# Reading a minibinder interface, swap by swap

The target, a bacterial winged helix-turn-helix transcriptional regulator: MTDTTAPNAPSNGLSGGTNVGPRASWTFLTNHAHVLVCLAEEPDIRGRDIADRVGITERAAQAIIADLAAEGYITRTREGRRNRYEVHAAAPLRHELEHDTTVGELLVTLGRLAPLPPSTSR

The starting design, a 69-residue minibinder: SKEEVLRRLEEIFEELKKERGKEAERRMLRKYEPLFPPRYRMYVIRVVVYGSKGKDAEAEAALEAVAAQ

Modelled complex:
Amino acid sequence: MTDTTAPNAPSNGLSGGTNVGPRASWTFLTNHAHVLVCLAEEPDIRGRDIADRVGITERAAQAIIADLAAEGYITRTREGRRNRYEVHAAAPLRHELEHDTTVGELLVTLGRLAPLPPSTSR
Amino acid sequence: SKEEVLRRLEEIFEELKKERGKEAERRMLRKYEPLFPPRYRMYVIRVVVYGSKGKDAEAEAALEAVAAQ
Repeated sequence: MTDTTAPNAPSNGLSGGTNVGPRASWTFLTNHAHVLVCLAEEPDIRGRDIADRVGITERAAQAIIADLAAEGYITRTREGRRNRYEVHAAAPLRHELEHDTTVGELLVTLGRLAPLPPSTSR
Repeated sequence: SKEEVLRRLEEIFEELKKERGKEAERRMLRKYEPLFPPRYRMYVIRVVVYGSKGKDAEAEAALEAVAAQ
């Protein structure tokens, strides 16, 4: 029992089904931010892996990807059998309280550096 | 190539040392980030963001991480 009900007060029971969250009843960032982190870390990540890592349904992950693409935060391209994602790091975050923060600044704070793959011929 | 990536990252870092701040950050991200292969994305972003904020040691660590690959 914790007295900080702020983590779960208004949202958990009525979240709309995108967060069947196993962990906390709420998080500081929206799932749009979580998806952005996934795409930045793995440009060719599959939708089901995004859904698993974020803790949402695959349908919800695809809806978030569509939102991000429509608003110019990502570009999705088909590369063979997979989608590849470009994240637009210069784009500003959307909330007035986020001021002039860029996607790049968000990603530096949250994103992990993955080991680079062995060099290819280009 | 990795060598070209490093050269461009060092060039960006040196440019940021001469002009820092949010405007420079956005300009450098917009101009240069698309020129790199996607697998270097997080490194480019770190060099630009840390460099624009005067966090040179952190920017250098990102450059060194690319060089070590």

The site centres on a target helix carrying Gly104, Glu105, Leu107 and Val108. Loops on either side supply Ala89, Ala90, Asp100 and the stretch from Gly111 to Pro115, while Ala40, Glu41 and Glu86 sit nearby. The binder meets this mix of nonpolar and acidic surface with its second and third helices.

The structures and binding effects described here may be plausible, but all are computed, not measured. Each candidate makes one swap in the current lead, meaning the best design so far, and is compared with it.

## Along helices 2 and 3

Is binding preserved, improved or reduced following K53R? Prediction: reduced. In helix 3, the binder's Lys53 lies against the target's Glu105 and forms a salt bridge with it. Arginine keeps the charge pairing but loses the close packing, which suggests that shape matters here as well as charge. The starting design remains the lead.

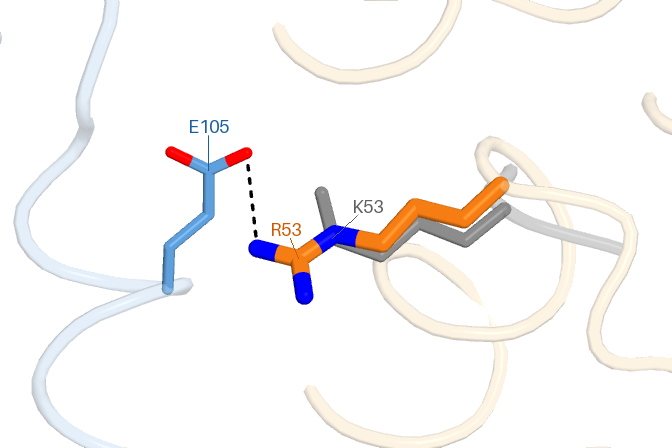
K53R beside the target's Glu105, with the old side chain in gray, the new one in orange and target residues in blue. Only one of the repeated predictions is pictured each time, with dashes for its possible hydrogen bonds; the text goes by what most predictions agree on, which may be fewer bonds.

Is binding preserved in the E33V candidate? Prediction: preserved and improved. The binder's Glu33, in helix 2, holds a negative charge close to the target's Glu86. Valine makes no lasting contact with the target, so the gain probably comes from removing that repulsion. E33V is carried forward.

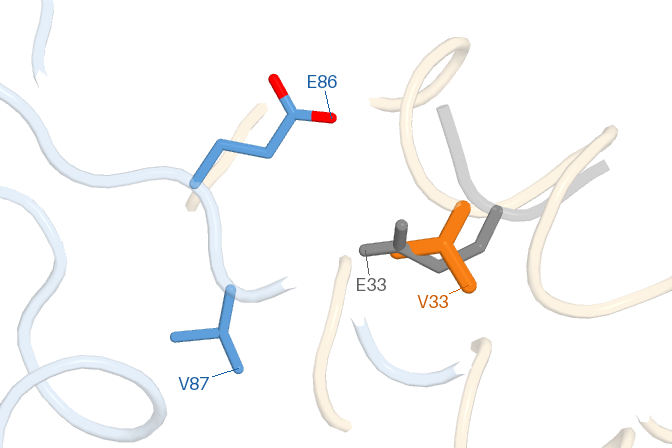
E33V with the target's Glu86 and Val87.

Does I45V hurt binding? Prediction: yes, binding suffers. From helix 3, the binder's Ile45 rests on the target's Ala89 and Gly104. Valine, one carbon smaller, reaches only Gly104. Such small target residues seem to leave a space that the binder has to fill, and Ile45 stays.

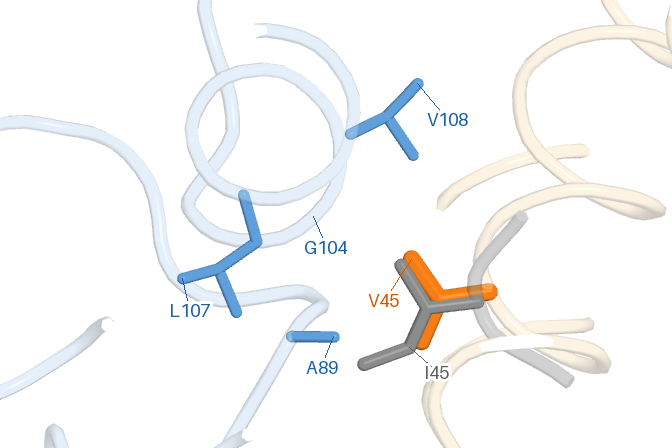
I45V with the target's Ala89, Gly104, Leu107 and Val108.

Does R30Y make a better, worse or equivalent binder? Prediction: a far worse one. The binder's Arg30, in helix 2, leans on the target's Ala90. With tyrosine there, the binder cannot be placed reliably on the target. A rigid ring may suit this spot less than a flexible charged chain, though there are no trustworthy new contacts to confirm it.

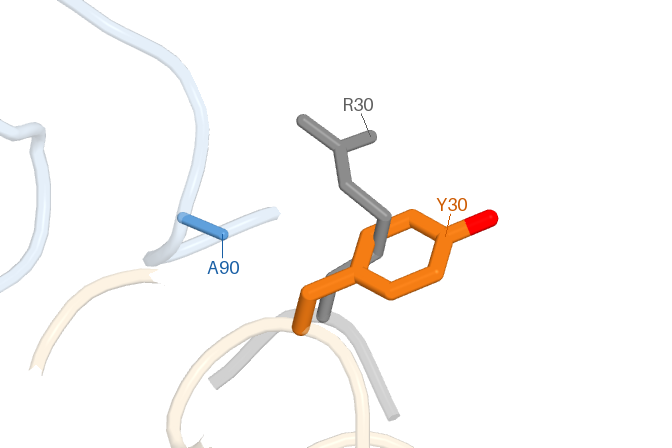
R30Y beside the target's Ala90.

Is I45W an upgrade over the current lead? Prediction: no, it's a steep downgrade. The binder's Ile45 fits against the target's Ala89 and Gly104, whereas the tryptophan candidate has no dependable bound arrangement. The large ring is probably too much for the space. Together with the valine result, this points to a narrow size range.

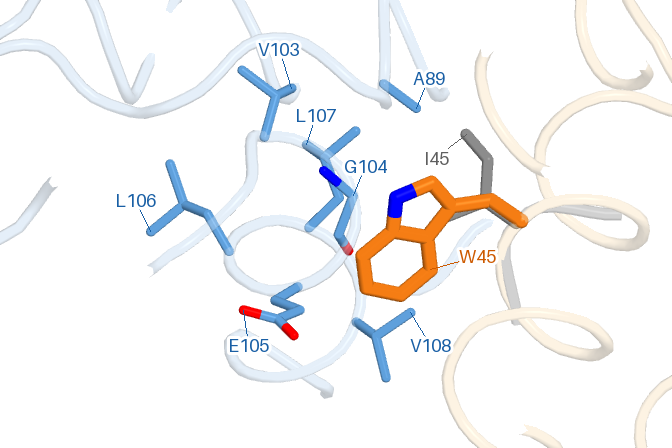
I45W, overlaid on the earlier design's pose, with the target's Ala89 and Val103 through Val108.

Does L29I leave binding preserved, improved or reduced? Prediction: greatly reduced. The binder's Leu29, in helix 2, covers the target's Ala89 and Ala90, and with isoleucine the modelled complex becomes uncertain. The two side chains are the same size, so the likely trouble is shape: isoleucine branches closer to the backbone. Leu29 is kept.

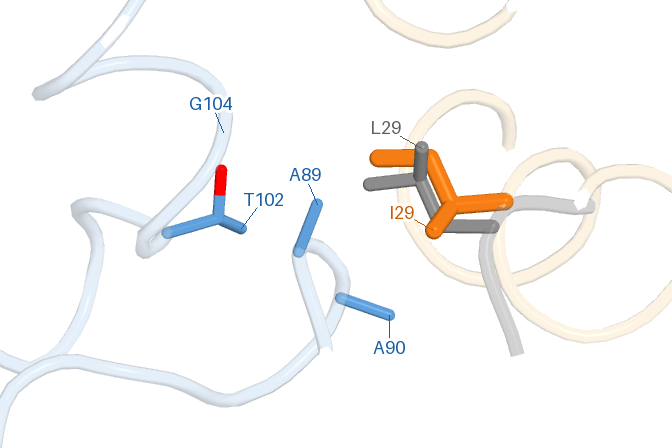
L29I with the target's Ala89, Ala90, Thr102 and Gly104.

Does binding hold up in the R30W candidate? Prediction: no, it's reduced. Tryptophan only grazes the target's Ala90, where the binder's Arg30 sits snugly. The binder's Arg26 gains a salt bridge to the target's Asp100, but that does not make up the difference. Neither aromatic ring tried here matches arginine, which stays.

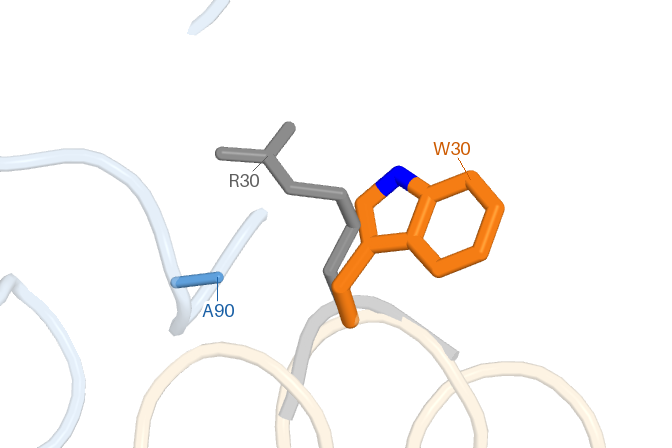
R30W beside the target's Ala90.

Would P34K harm binding? Prediction: no, it actually helps. At this helix 2 position, proline and lysine both just brush the target's Glu86, so the contacts don't explain the gain. Lysine may suit the helix better, or offer loose attraction to an acidic neighbour. P34K joins E33V in the current lead.

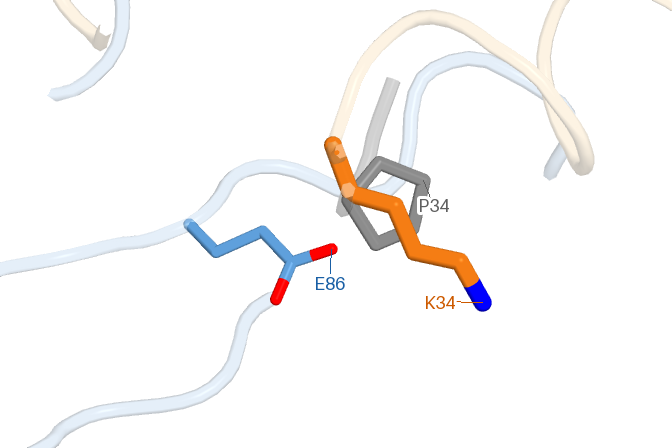
P34K near the target's Glu86.

How does L29V compare: better, worse or equivalent? Prediction: a much worse binder. Valine replaces the binder leucine that spans the target's Ala89 and Ala90, and no convincing placement on the target emerges. It branches early, like isoleucine, and is smaller too, which supports the idea that this patch needs leucine's shape.

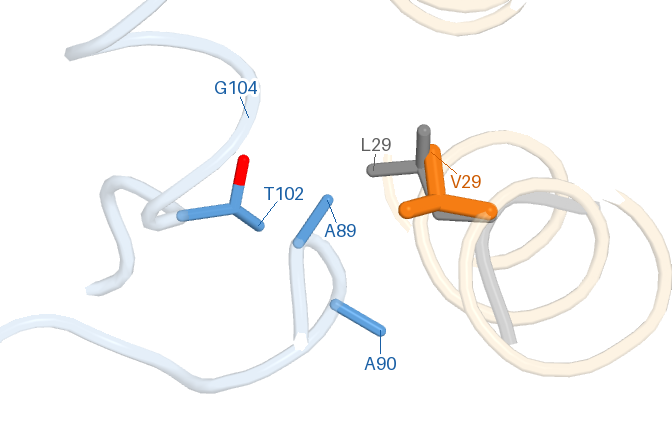
L29V, overlaid on the earlier design's pose, with the target's Ala89, Ala90, Thr102 and Gly104.

## The acidic patch and beyond

Is K22L a step up from the current lead? Prediction: no, it's a step down. In helix 2, the binder's Lys22 hydrogen-bonds to the backbone of the target's Asp100 and forms a salt bridge with its Glu105. Leucine rests against Asp100 but can make neither polar interaction, apparently a poor trade on an acidic surface.

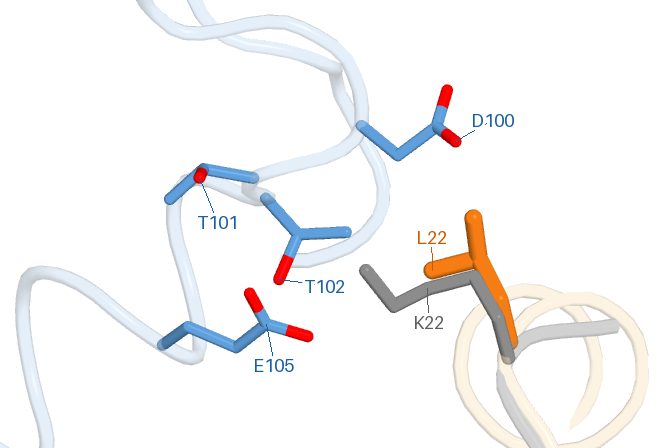
K22L with the target's Asp100, Thr101, Thr102 and Glu105.

After E3R, is binding preserved, improved or reduced? Prediction: preserved. The binder's Glu3 sits in helix 1, and neither it nor arginine keeps any contact with the target. That distance is probably why even a charge reversal matters so little. The swap is not carried forward.

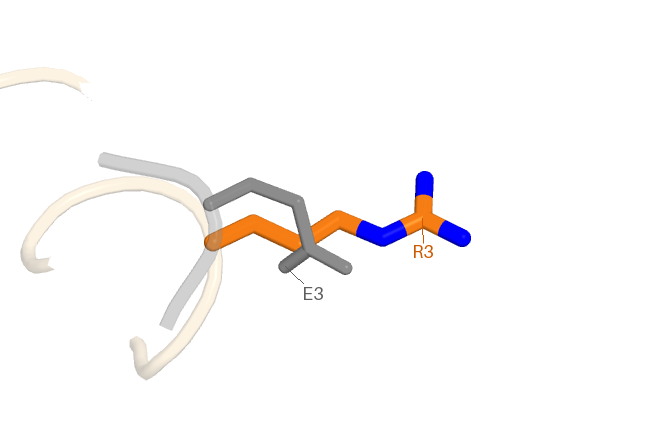
E3R, with no target residue close enough to be drawn.

Is binding preserved with R46F? Prediction: yes, and improved. The binder's Arg46, in helix 3, hydrogen-bonds to the backbone of the target's Gly111 and lies against its Leu113. Phenylalanine gives up the hydrogen bond, keeps Leu113 and adds the target's Val108.

Covering these nonpolar side chains seems to be worth more than the lost bond, even though the binder's Tyr43 also loses touch with the target's Leu116. The current lead now carries E33V/P34K/R46F.

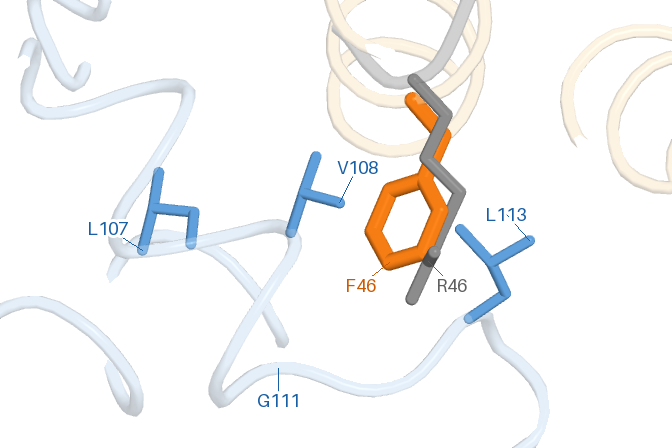
R46F with the target's Leu107, Val108, Gly111 and Leu113.

Does K22E damage binding? Prediction: yes, binding suffers badly. In the current lead, the binder's Lys22 forms salt bridges with the target's Asp100 and Glu105. Glutamate would put a negative charge beside those acids, and repulsion is a likely reason that this candidate finds no reliable binding position.

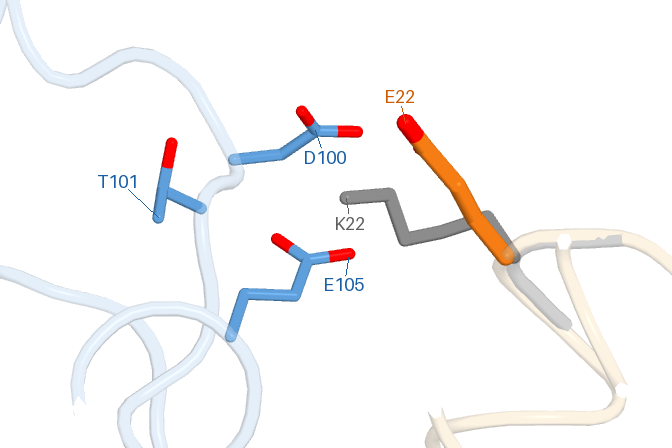
K22E, overlaid on the earlier design's pose, with the target's Asp100, Thr101 and Glu105.

## The nonpolar centre and its edges

On the updated lead, is L29I better, worse or equivalent? Prediction: a worse binder. This time isoleucine sits on the target's Ala89 and Ala90, as leucine does. The binder's Arg26 moves its hydrogen bond from the backbone of the target's Asp100 to that of Ala90. The binder's Lys22 and Gln69 also gain packing against the target's Glu105 and Leu116, respectively. These changes don't clearly explain the loss, but leucine is again preferred.

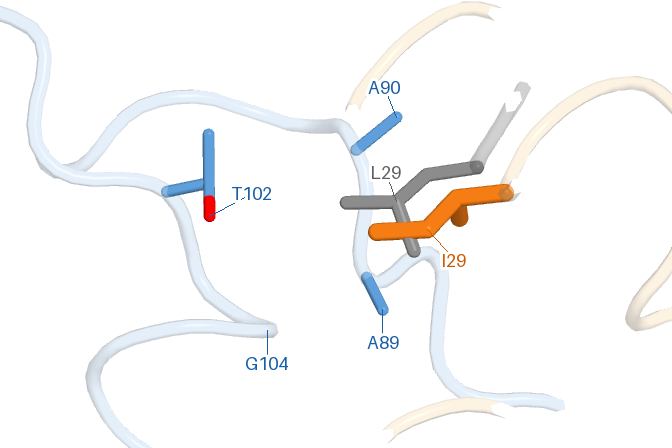
L29I among the target's Ala89, Ala90, Thr102 and Gly104.

Is M42K an upgrade for binding? Prediction: no, it's a large downgrade. The binder's Met42, in helix 3, nestles among the target's Ala40, Glu41, Leu107 and Gly111. Lysine trades that fit for a salt bridge to Glu41 and a hydrogen bond to the backbone of the target's Arg112. The binder's Lys22 also loses its salt bridge with the target's Asp100. The new polar contacts apparently cannot repay these losses.

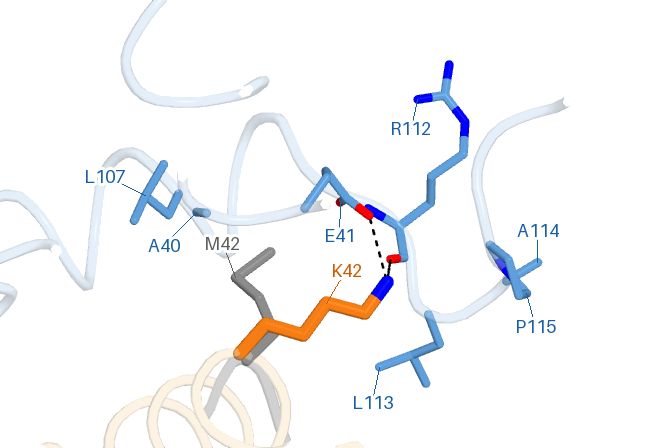
M42K with target residues including Ala40, Glu41, Leu107 and Arg112.

Is binding preserved, improved or reduced by K22N? Prediction: sharply reduced. The binder's Lys22 pairs with the target's Asp100 and Glu105, while the shorter, neutral asparagine holds no stable contact. The binder shifts on the target, and its Met42 comes away from the target's Gly111. Lysine may therefore help position the whole interface.

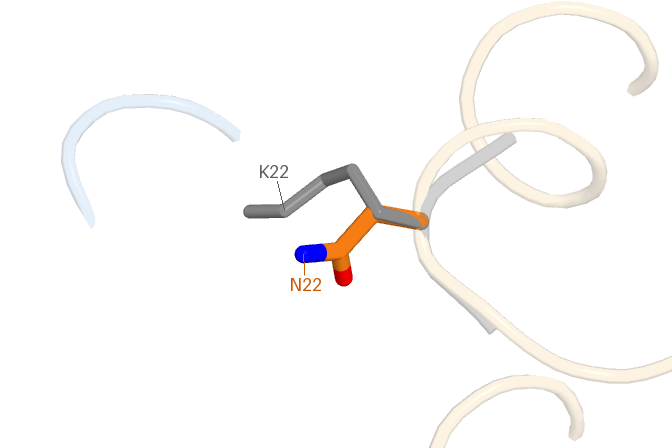
K22N, with the old binder overlaid on the new pose and no target residue close enough to be drawn.

Does the R41H candidate retain binding? Prediction: yes, it's essentially preserved. In the current lead, Arg41 of binder helix 3 only skims the target's Glu86. Histidine settles more closely against that residue with no clear predicted benefit, so the lead keeps arginine.

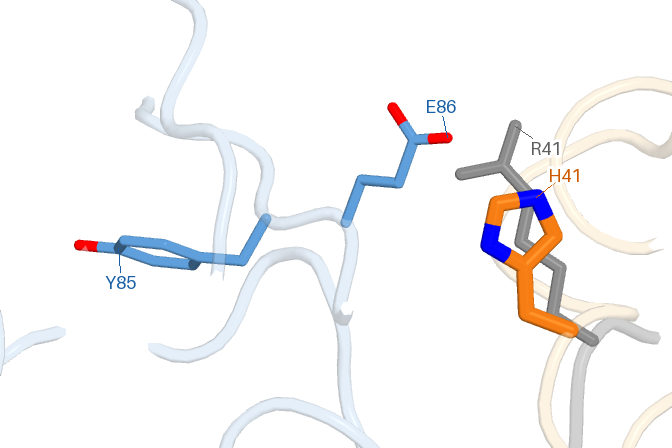
R41H with the target's Tyr85 and Glu86.

Would K22Y hurt binding? Prediction: yes, severely. Tyrosine lacks the positive charge with which the binder's Lys22 engages the target's Asp100 and Glu105, and the resulting complex is too uncertain to interpret. Every replacement tried here removes that charge and fares worse, suggesting that it is central to the position's role.

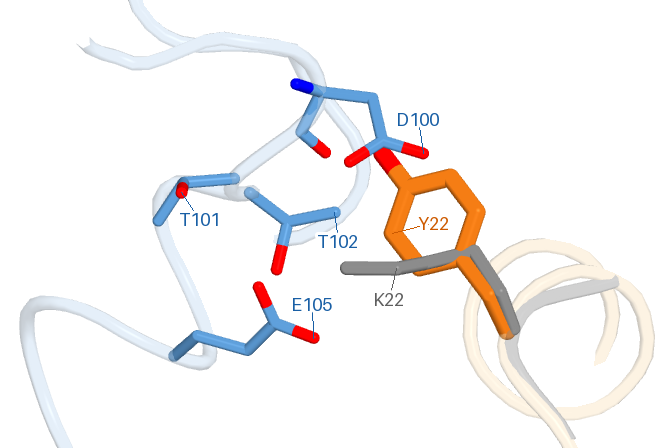
K22Y, overlaid on the earlier design's pose, with the target's Asp100, Thr101, Thr102 and Glu105.

Does F46I give a better, worse or equivalent binder? Prediction: a far worse one. Like the binder's Phe46, isoleucine contacts the target's Val108 and Leu113, and it adds Ala114. Elsewhere, however, the target's Asp100 loses its salt bridge to binder Lys22 and its backbone hydrogen bond to binder Arg26, and binder Met42 parts from the target's Gly111. The flat ring may seat the binder in a way that a branched side chain cannot. Phe46 stays.

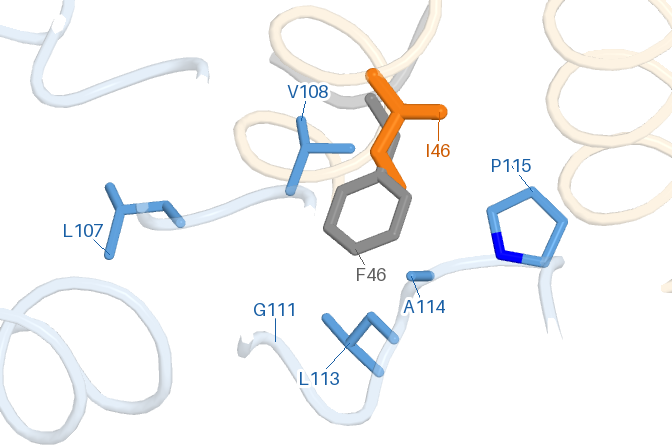
F46I with target residues including Val108, Gly111, Leu113 and Ala114.

## The whole interface

The best design overall carries E33V/P34K/R46F: SKEEVLRRLEEIFEELKKERGKEAERRMLRKYVKLFPPRYRMYVIFVVVYGSKGKDAEAEAALEAVAAQ

It is predicted to bind far better than the starting design, and its interface is modelled with confidence.

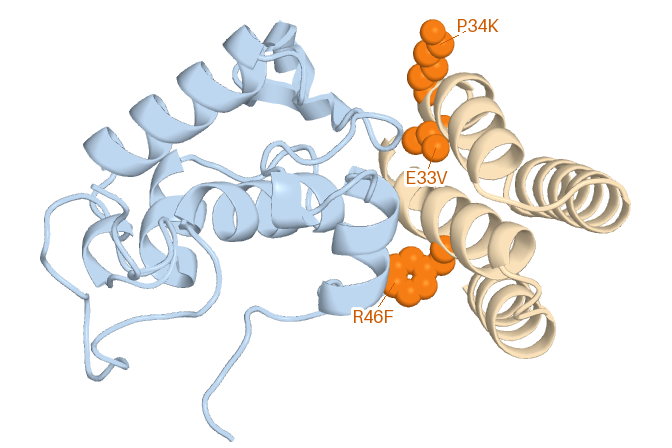
The final complex, with the target in pale blue, the binder in pale orange and the side chains changed by E33V/P34K/R46F as orange spheres.

What does this target want from a binder? The predictions favor a closely fitted nonpolar centre. That means leucine at binder position 29 over the target's Ala89 and Ala90, methionine at 42 against its Ala40 and Leu107, isoleucine at 45 over its Ala89 and Gly104, and phenylalanine at 46 on its Val108 and Leu113. The binder's Pro38, Tyr43, Val49 and Tyr50 extend this surface, although no swap tests them.

Around that centre, the predictions favor positive charge facing the target's Asp100 and Glu105, particularly lysine at binder positions 22 and 53, with the untested Arg26 alongside. Near the target's Glu86, they prefer valine to glutamate at binder position 33 and lysine to proline at 34.

The changes they disfavor in the binder are loss of the positive charge at 22, early branching at 29, aromatic rings at 30, lysine at 42, a smaller or much larger side chain at 45, isoleucine at 46 and arginine at 53. A swap that adds a local contact is best judged by what happens across the rest of the modelled interface.